A minibinder against a D-alanine aminotransferase

The target was a D-alanine aminotransferase from Alphaproteobacteria, or possibly one domain of it: MMMLFFLLKPIVLKNWKNFYQLIINMSKIAFINNKYVKFNNAKVHIEDRGLQFADSVYEVIAVLNKKLIDYKYHFYRLRYSLKELNISLKVDQNRFLKIFKKLLEKNNVTNGIIYLQITRGIQVREHVYEKNIKPNIIIYSRKRKFNLPDKNFYGVNAITYNDLRWARRDIKTVNLLPNVIARNNANRKKAYEAILIKNNIITEGTSSNIWIIKNKKLYTHPSNINILKGVTRTSLKLIIKKMKLTFIEKPFSLKHLMNADEVFLTSSGSFITPIVKIDSKLINNGKIGEITLNLAKMYFKSCMNG

The starting binder had 73 residues and three helices: MTREEFFKAIREKMGIEEDEEQEFLDFALTKFLSKKGIFSLSDMNKKDFEDFLDFLEENSDDLVESFRRRYYR

Folding the sequences together gives this model.
Amino acid sequence: MMMLFFLLKPIVLKNWKNFYQLIINMSKIAFINNKYVKFNNAKVHIEDRGLQFADSVYEVIAVLNKKLIDYKYHFYRLRYSLKELNISLKVDQNRFLKIFKKLLEKNNVTNGIIYLQITRGIQVREHVYEKNIKPNIIIYSRKRKFNLPDKNFYGVNAITYNDLRWARRDIKTVNLLPNVIARNNANRKKAYEAILIKNNIITEGTSSNIWIIKNKKLYTHPSNINILKGVTRTSLKLIIKKMKLTFIEKPFSLKHLMNADEVFLTSSGSFITPIVKIDSKLINNGKIGEITLNLAKMYFKSCMNG
Amino acid sequence: MTREEFFKAIREKMGIEEDEEQEFLDFALTKFLSKKGIFSLSDMNKKDFEDFLDFLEENSDDLVESFRRRYYR
Repeated sequence: MMMLFFLLKPIVLKNWKNFYQLIINMSKIAFINNKYVKFNNAKVHIEDRGLQFADSVYEVIAVLNKKLIDYKYHFYRLRYSLKELNISLKVDQNRFLKIFKKLLEKNNVTNGIIYLQITRGIQVREHVYEKNIKPNIIIYSRKRKFNLPDKNFYGVNAITYNDLRWARRDIKTVNLLPNVIARNNANRKKAYEAILIKNNIITEGTSSNIWIIKNKKLYTHPSNINILKGVTRTSLKLIIKKMKLTFIEKPFSLKHLMNADEVFLTSSGSFITPIVKIDSKLINNGKIGEITLNLAKMYFKSCMNG
Repeated sequence: MTREEFFKAIREKMGIEEDEEQEFLDFALTKFLSKKGIFSLSDMNKKDFEDFLDFLEENSDDLVESFRRRYYR
């Protein structure tokens, strides 16, 4: 096609309603409560407690080659999050899977994510929530190209940043403003992630778990109230056991991080991604570490077989 | 002008692939609606649609860069 865009505009505008309708029809679908809606016309009520109080939980499920990765762990964590906030919703896994499947099919998603959010619901604004509010359910998909352990596999940079999050970091809520602030600081410094520090201890990334390798031993922060129990972290523990690698769940300091032989992050959206620079210091001379690469390959193989 | 010619012209102007088109158009439209303060597709008129086409053309490199950063996360 050799036609300049400026030359097309007068033609398009003469029949603008038809072309506008073509753009609307291109929009993907999302799911809200009991209805499928066009993504670009999806709305929530202004008194939704998720908006007003961050009174809401969420999950992001990776889709790789049309397969929902680690979905059972995601449902387990969803139930944990709902219980810890006393949000009354029975998680019907089969119903959610049918919704996910329909979204992936209608939106033609081979590789991407399913985003699921559950808010406590709608109420006249008050800190004290009413006992019988019906939760709102929000689900949409997004296409993605993942950093996979092939010839194009890449390492990323990170910064360190103070962990200013609330105390219940084990609950996957939308109370993420400190994470947003930290991640934007990383972005301004052209880094992929911010590694959070509290009292000289590395906790986790803004949306990932952090791992170090020293003398062929793997370390990551234990699963407790101070970090989120990552789904990818959980799956990786099984692979580490199969590979007979020494694995230690123990807090580690900034000094341990900076002196590590290899560093990587784990998340549902980034799988296993090497960190090759932290602040001004190169990790593994700015190169992807061998153990990290092997872990990524084994994890990817497990995703494709499961 | 046919449907295929319209979308092909957009893809060529923006420098995007056919498999990126749906996600890109949703991204670009969302960003435009937010900028205009329009919160429903049904509220767009002819002038708004013309402004959207101008928005695509005037911001092509920035939109594609922002889209691909989000697309590859």

The site lay largely on the target's helical N-terminal region, which presented hydrophobic residues such as V12, W16, F19, L22 and I23. It continued across loops bearing K28 and N40 to a basic stretch from R142 to K145. All structures and changes in binding described here were computed, not measured. Each mutant was compared with the baseline, the best design up to that point.

The first mutant, Y72G, removed a tyrosine that lay against target K145 at the end of the binder's third helix. It was predicted to be a wash. Glycine only grazed K145, which suggested that the ring had contributed little.

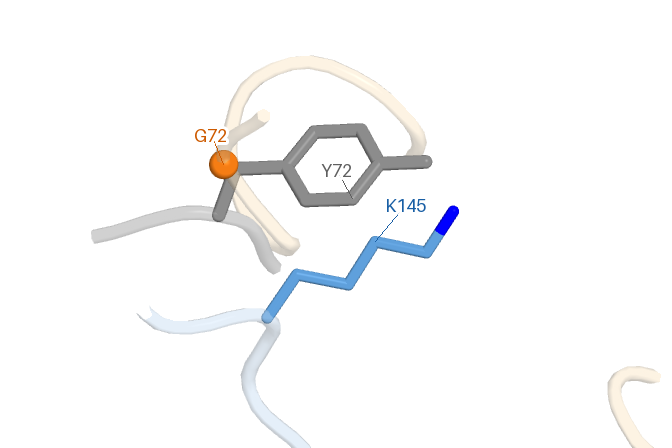
Y72G beside target K145, with the old side chain in gray, the new one in orange and the target in blue. In every panel, a dashed line is a polar contact in that particular model; the text counts only contacts that most of the models share.

K46V replaced a third-helix lysine that rested on target L13 and W16. Against the baseline, it ranked lower for predicted binding. Valine kept W16 but lost L13. The long hydrocarbon stem of lysine can serve as a packing surface, and the short, branched valine probably covered less of this patch.

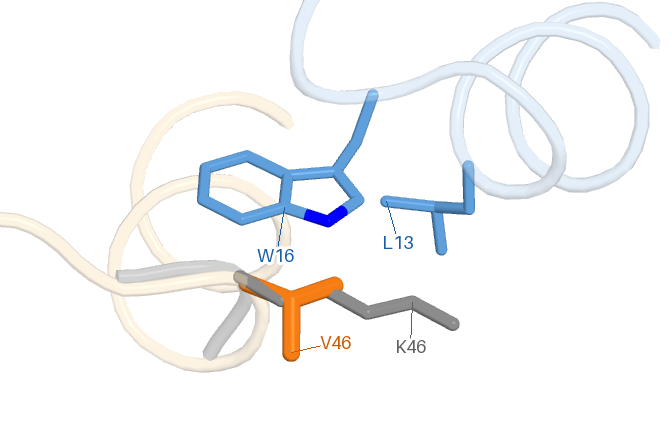
K46V with target L13 and W16.

F39Y added a hydroxyl to a binder loop residue that barely reached target K43. The mutant was predicted to bind about as tightly as before. Tyrosine made the same marginal contact, and although nearby hydrogen bonds to target N40 and N41 disappeared, either ring seemed acceptable.

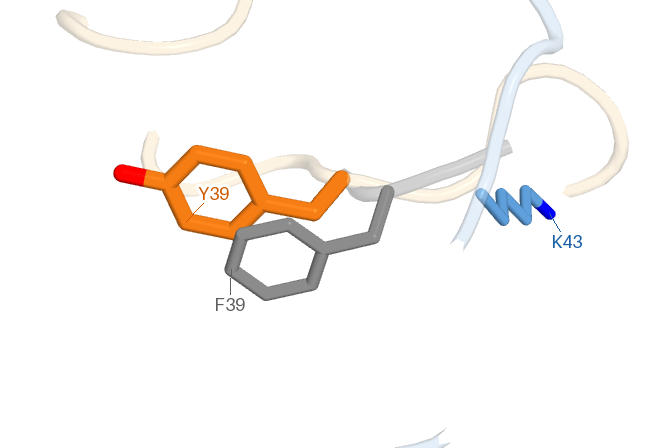
F39Y beside target K43.

F49N altered a third-helix phenylalanine seated among target V12, L13, W16, F19, Y20 and I23. It sharply reduced predicted binding. Asparagine touched only F19, and binder F6 lost its hold on target V12 and I23. A small polar amide probably left this hydrophobic pocket underfilled.

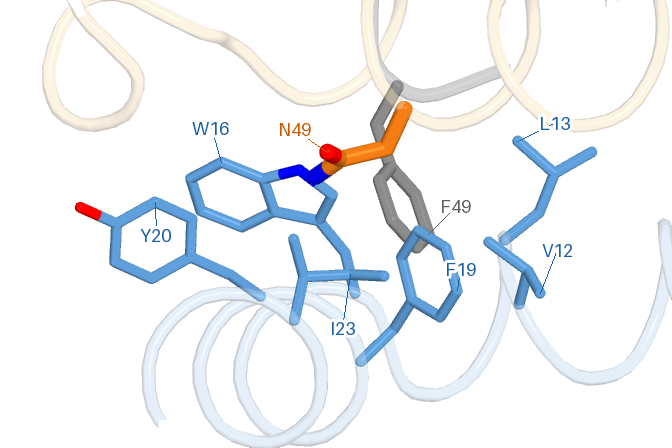
F49N among target V12, L13, W16, F19, Y20 and I23.

L29F enlarged a second-helix leucine that lay against target N40. Binding was expected to hold. The ring packed on target I23 instead, while binder T30 lost its hydrogen bond to N40, so the gains and losses may have cancelled.

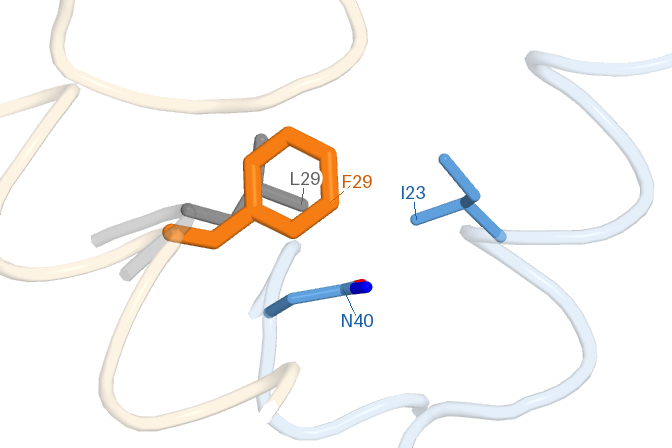
L29F with target I23 and N40.

E12R, Q22H and R73Y came together. Binder E12, in the first helix, had grazed target M2. Q22, in the second, had packed on target M26 and K28 and hydrogen-bonded to the M26 backbone. The terminal R73 had made a backbone hydrogen bond to target R144 and sat near the like-charged R183. Introducing the three lowered predicted binding. Arginine now packed on target M2 and tyrosine on Y58, but both hydrogen bonds were gone, and histidine retained only its packing on M26. Those losses may have outweighed the relief of charge repulsion, though no single mutation could be blamed.

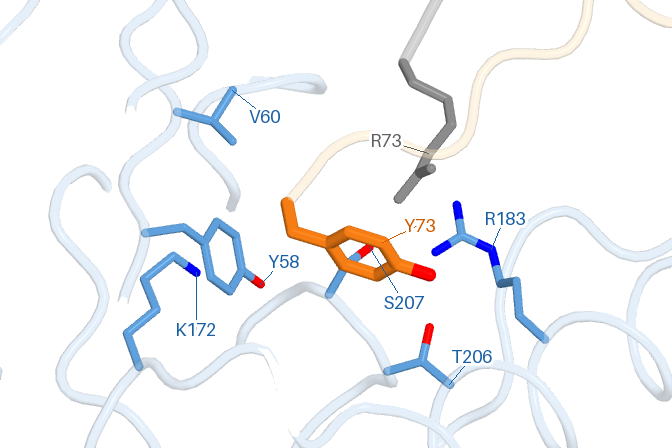
R73Y with target Y58, V60, K172, R183, T206 and S207, the old binder laid onto the new pose.

F7Y added a hydroxyl to a first-helix ring lying on target L22 and M26. By the prediction, it was a setback. Tyrosine kept both contacts and gained a hydrogen bond to the L22 backbone, so the local contacts did not explain the result. The new bond may not have repaid the cost of stripping water from the hydroxyl.

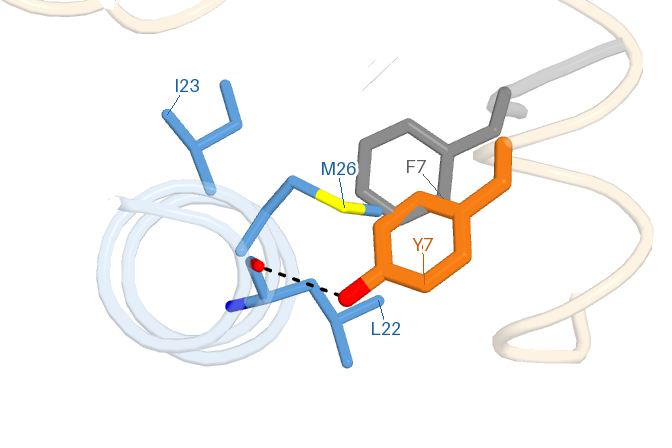
F7Y with target L22, I23 and M26.

The next mutant combined F6R, A9S and S42K. In the binder's first helix, F6 had packed on target V12, F19 and I23, and A9 on target L8, while the loop residue S42 had only brushed target Y20. It ranked far below the baseline for predicted binding. The complex could not be modelled with confidence, so no new contacts could be assigned. Placing a charged arginine in a hydrophobic cluster was a plausible cause, but it was not tested alone.

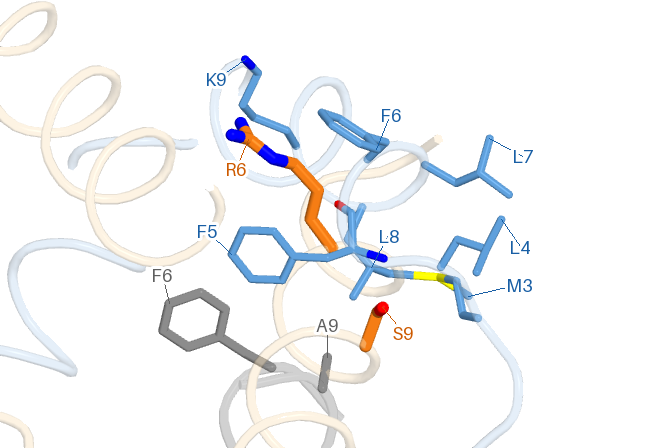
F6R and A9S near target M3, L4, F5, F6, L7, L8 and K9, the mutant laid onto the earlier design's pose.

R3I, L29I and E57D changed one residue in each binder helix. R3 had touched target L22, L29 had touched N40, and E57 had lain on target F5 and F6. This sequence was predicted to bind more loosely. Binder I3 kept L22, I29 reached both I23 and N40, and the shorter D57 kept only F5. Packing on target L8 and K9 also lapsed elsewhere, but the cost could not be divided among the mutations.

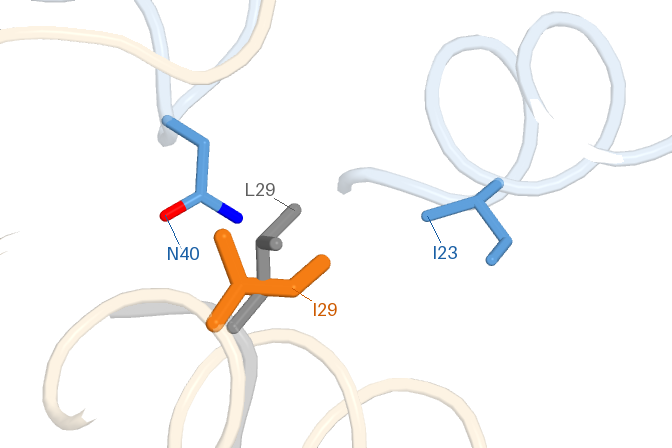
L29I with target I23 and N40.

L41I moved the branch point of a binder loop leucine that packed on target I24 and N40 and made a backbone hydrogen bond to Y20. It boosted predicted binding and became the baseline. Isoleucine preserved these contacts and added packing on Y20. Binder S42 also gained a hydrogen bond to target N41, and E57 a salt bridge to target K9. Branching nearer the backbone may have seated the loop more snugly.

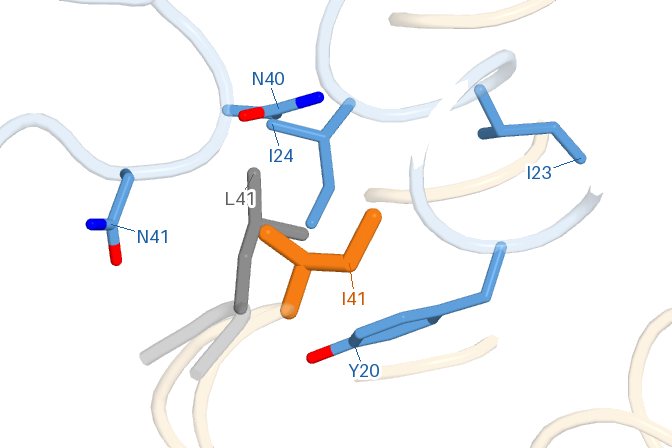
L41I with target Y20, I23, I24, N40 and N41.

On this background, L29V shortened the second-helix leucine that rested on target N40. Binding was expected to rise, and the mutation was carried forward with L41I. Valine scarcely touched target I23 and N40, so its own contacts did not explain the gain. Binder S42 acquired a backbone hydrogen bond to target Y20, hinting that the neighboring loop had settled differently. Simple crowding was a doubtful explanation, since the larger phenylalanine had been tolerated earlier.

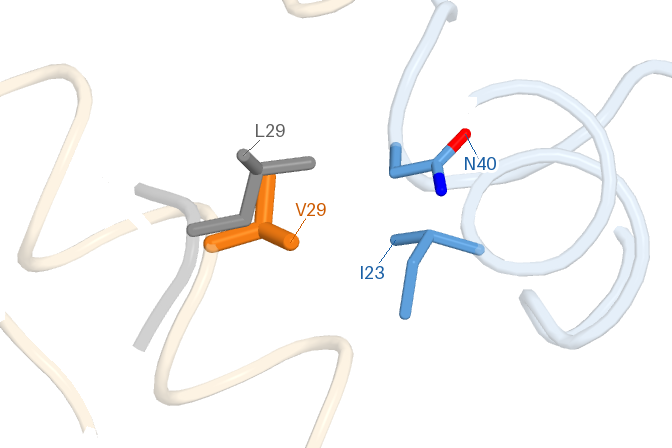
L29V with target I23 and N40.

F49Y added a hydroxyl to the binder ring then packed on target V12, W16, F19 and Y20. Introducing it greatly lowered predicted binding. Tyrosine stayed in the pocket, exchanging V12 for I23, while binder F6, F7 and Q22 each lost packing. Taken with F49N, this suggested that the pocket needed a side chain both large and wholly nonpolar, and that even a hydroxyl could disturb the surrounding fit.

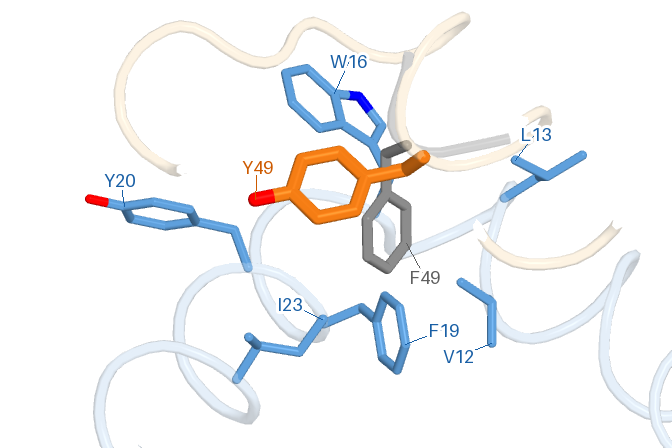
F49Y among target V12, L13, W16, F19, Y20 and I23.

E57Q neutralized a third-helix glutamate that packed on target F5 and formed a salt bridge with K9. The prediction was a wash, and the glutamate stayed. Glutamine kept F5 and lost the salt bridge, but binder E50 paired with K9 instead. A neighboring acid could apparently take over the role.

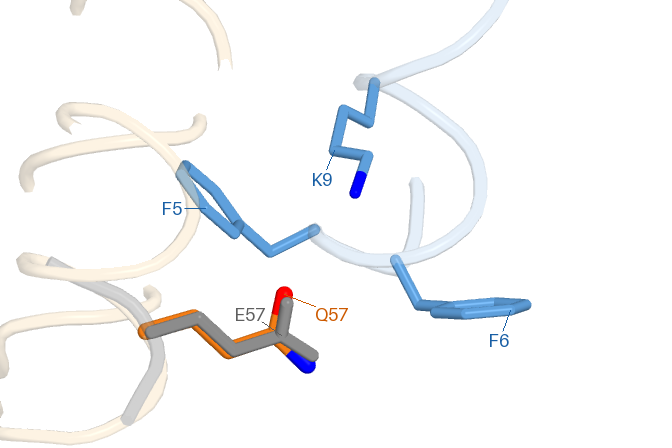
E57Q with target F5, F6 and K9.

K13A, R70Y and Y71E were made together. Binder K13, in the first helix, had packed on target F5. Near the end of the third helix, R70 had faced the like-charged target R142, and Y71 had rested on K143. The mutant ranked above the baseline for predicted binding, and all three mutations were kept. Alanine still touched F5. Y70 packed on R142 and hydrogen-bonded to it, while E71 formed a salt bridge and a backbone hydrogen bond with target K145. Replacing repulsion with attraction along this basic stretch was the likely benefit, although no mutation was isolated.

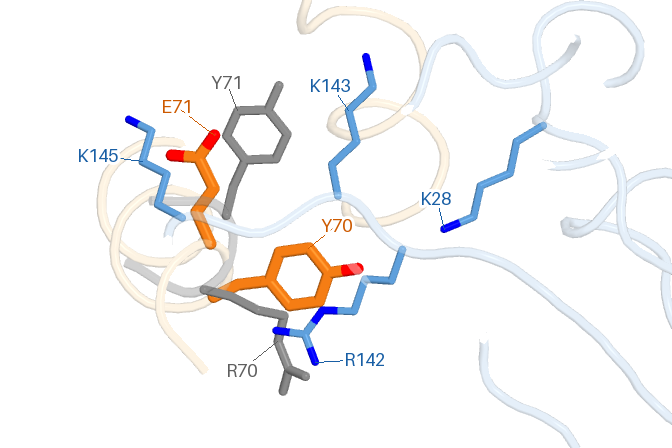
Y71E and R70Y with target K28, R142, K143 and K145.

F39D put an acid in place of the binder loop phenylalanine, which by then packed on target K43. The sequence was predicted to bind more loosely. Despite the prospect of pairing with lysine, aspartate made no lasting contact with the target. Since tyrosine had been tolerated here, a ring's bulk and reach probably mattered more than a complementary charge.

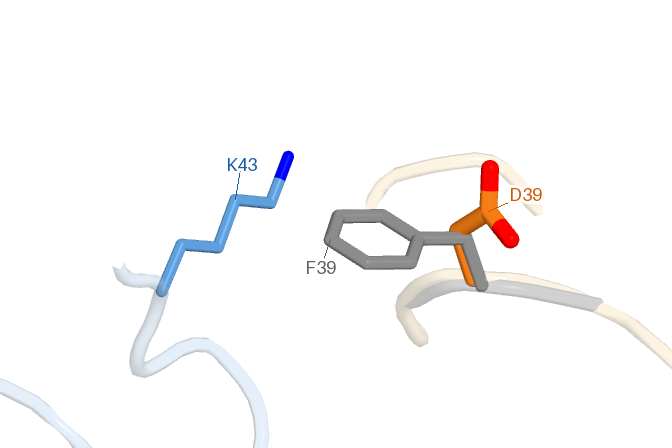
F39D beside target K43.

The best design therefore carried K13A, L29V, L41I, R70Y and Y71E. It had a confidently modelled interface and ranked far above the start for predicted binding.

Its sequence was: MTREEFFKAIREAMGIEEDEEQEFLDFAVTKFLSKKGIFSISDMNKKDFEDFLDFLEENSDDLVESFRRYEYR

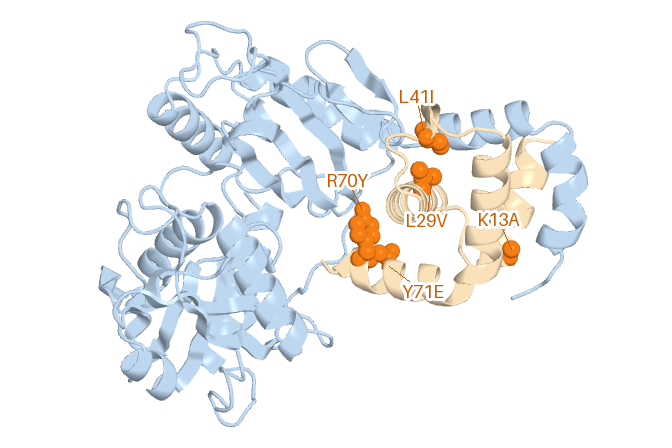
The final complex, with the target in pale blue, the binder in pale orange and the side chains that differ from the start as orange spheres.

The predictions favored a nonpolar core against the target's N-terminal helical region. Binder F49 was the clearest anchor, F7 was better without a hydroxyl, and F6 packed beside them, though its role was never isolated. Around this core they favored isoleucine at binder position 41 against target Y20 and I24, valine at 29, a long side chain at 46 against W16, and an aromatic ring at 39. The target's basic stretch appeared to suit the combination of tyrosine at 70 and glutamate at 71, while binder Q22, E23 and D26 supplied polar contacts in between. The ring at 72 and the charge at 57 seemed dispensable where tested. The changes to avoid were polar groups on the core positions, valine at 46, aspartate at 39 and, probably, positive charge facing target R142.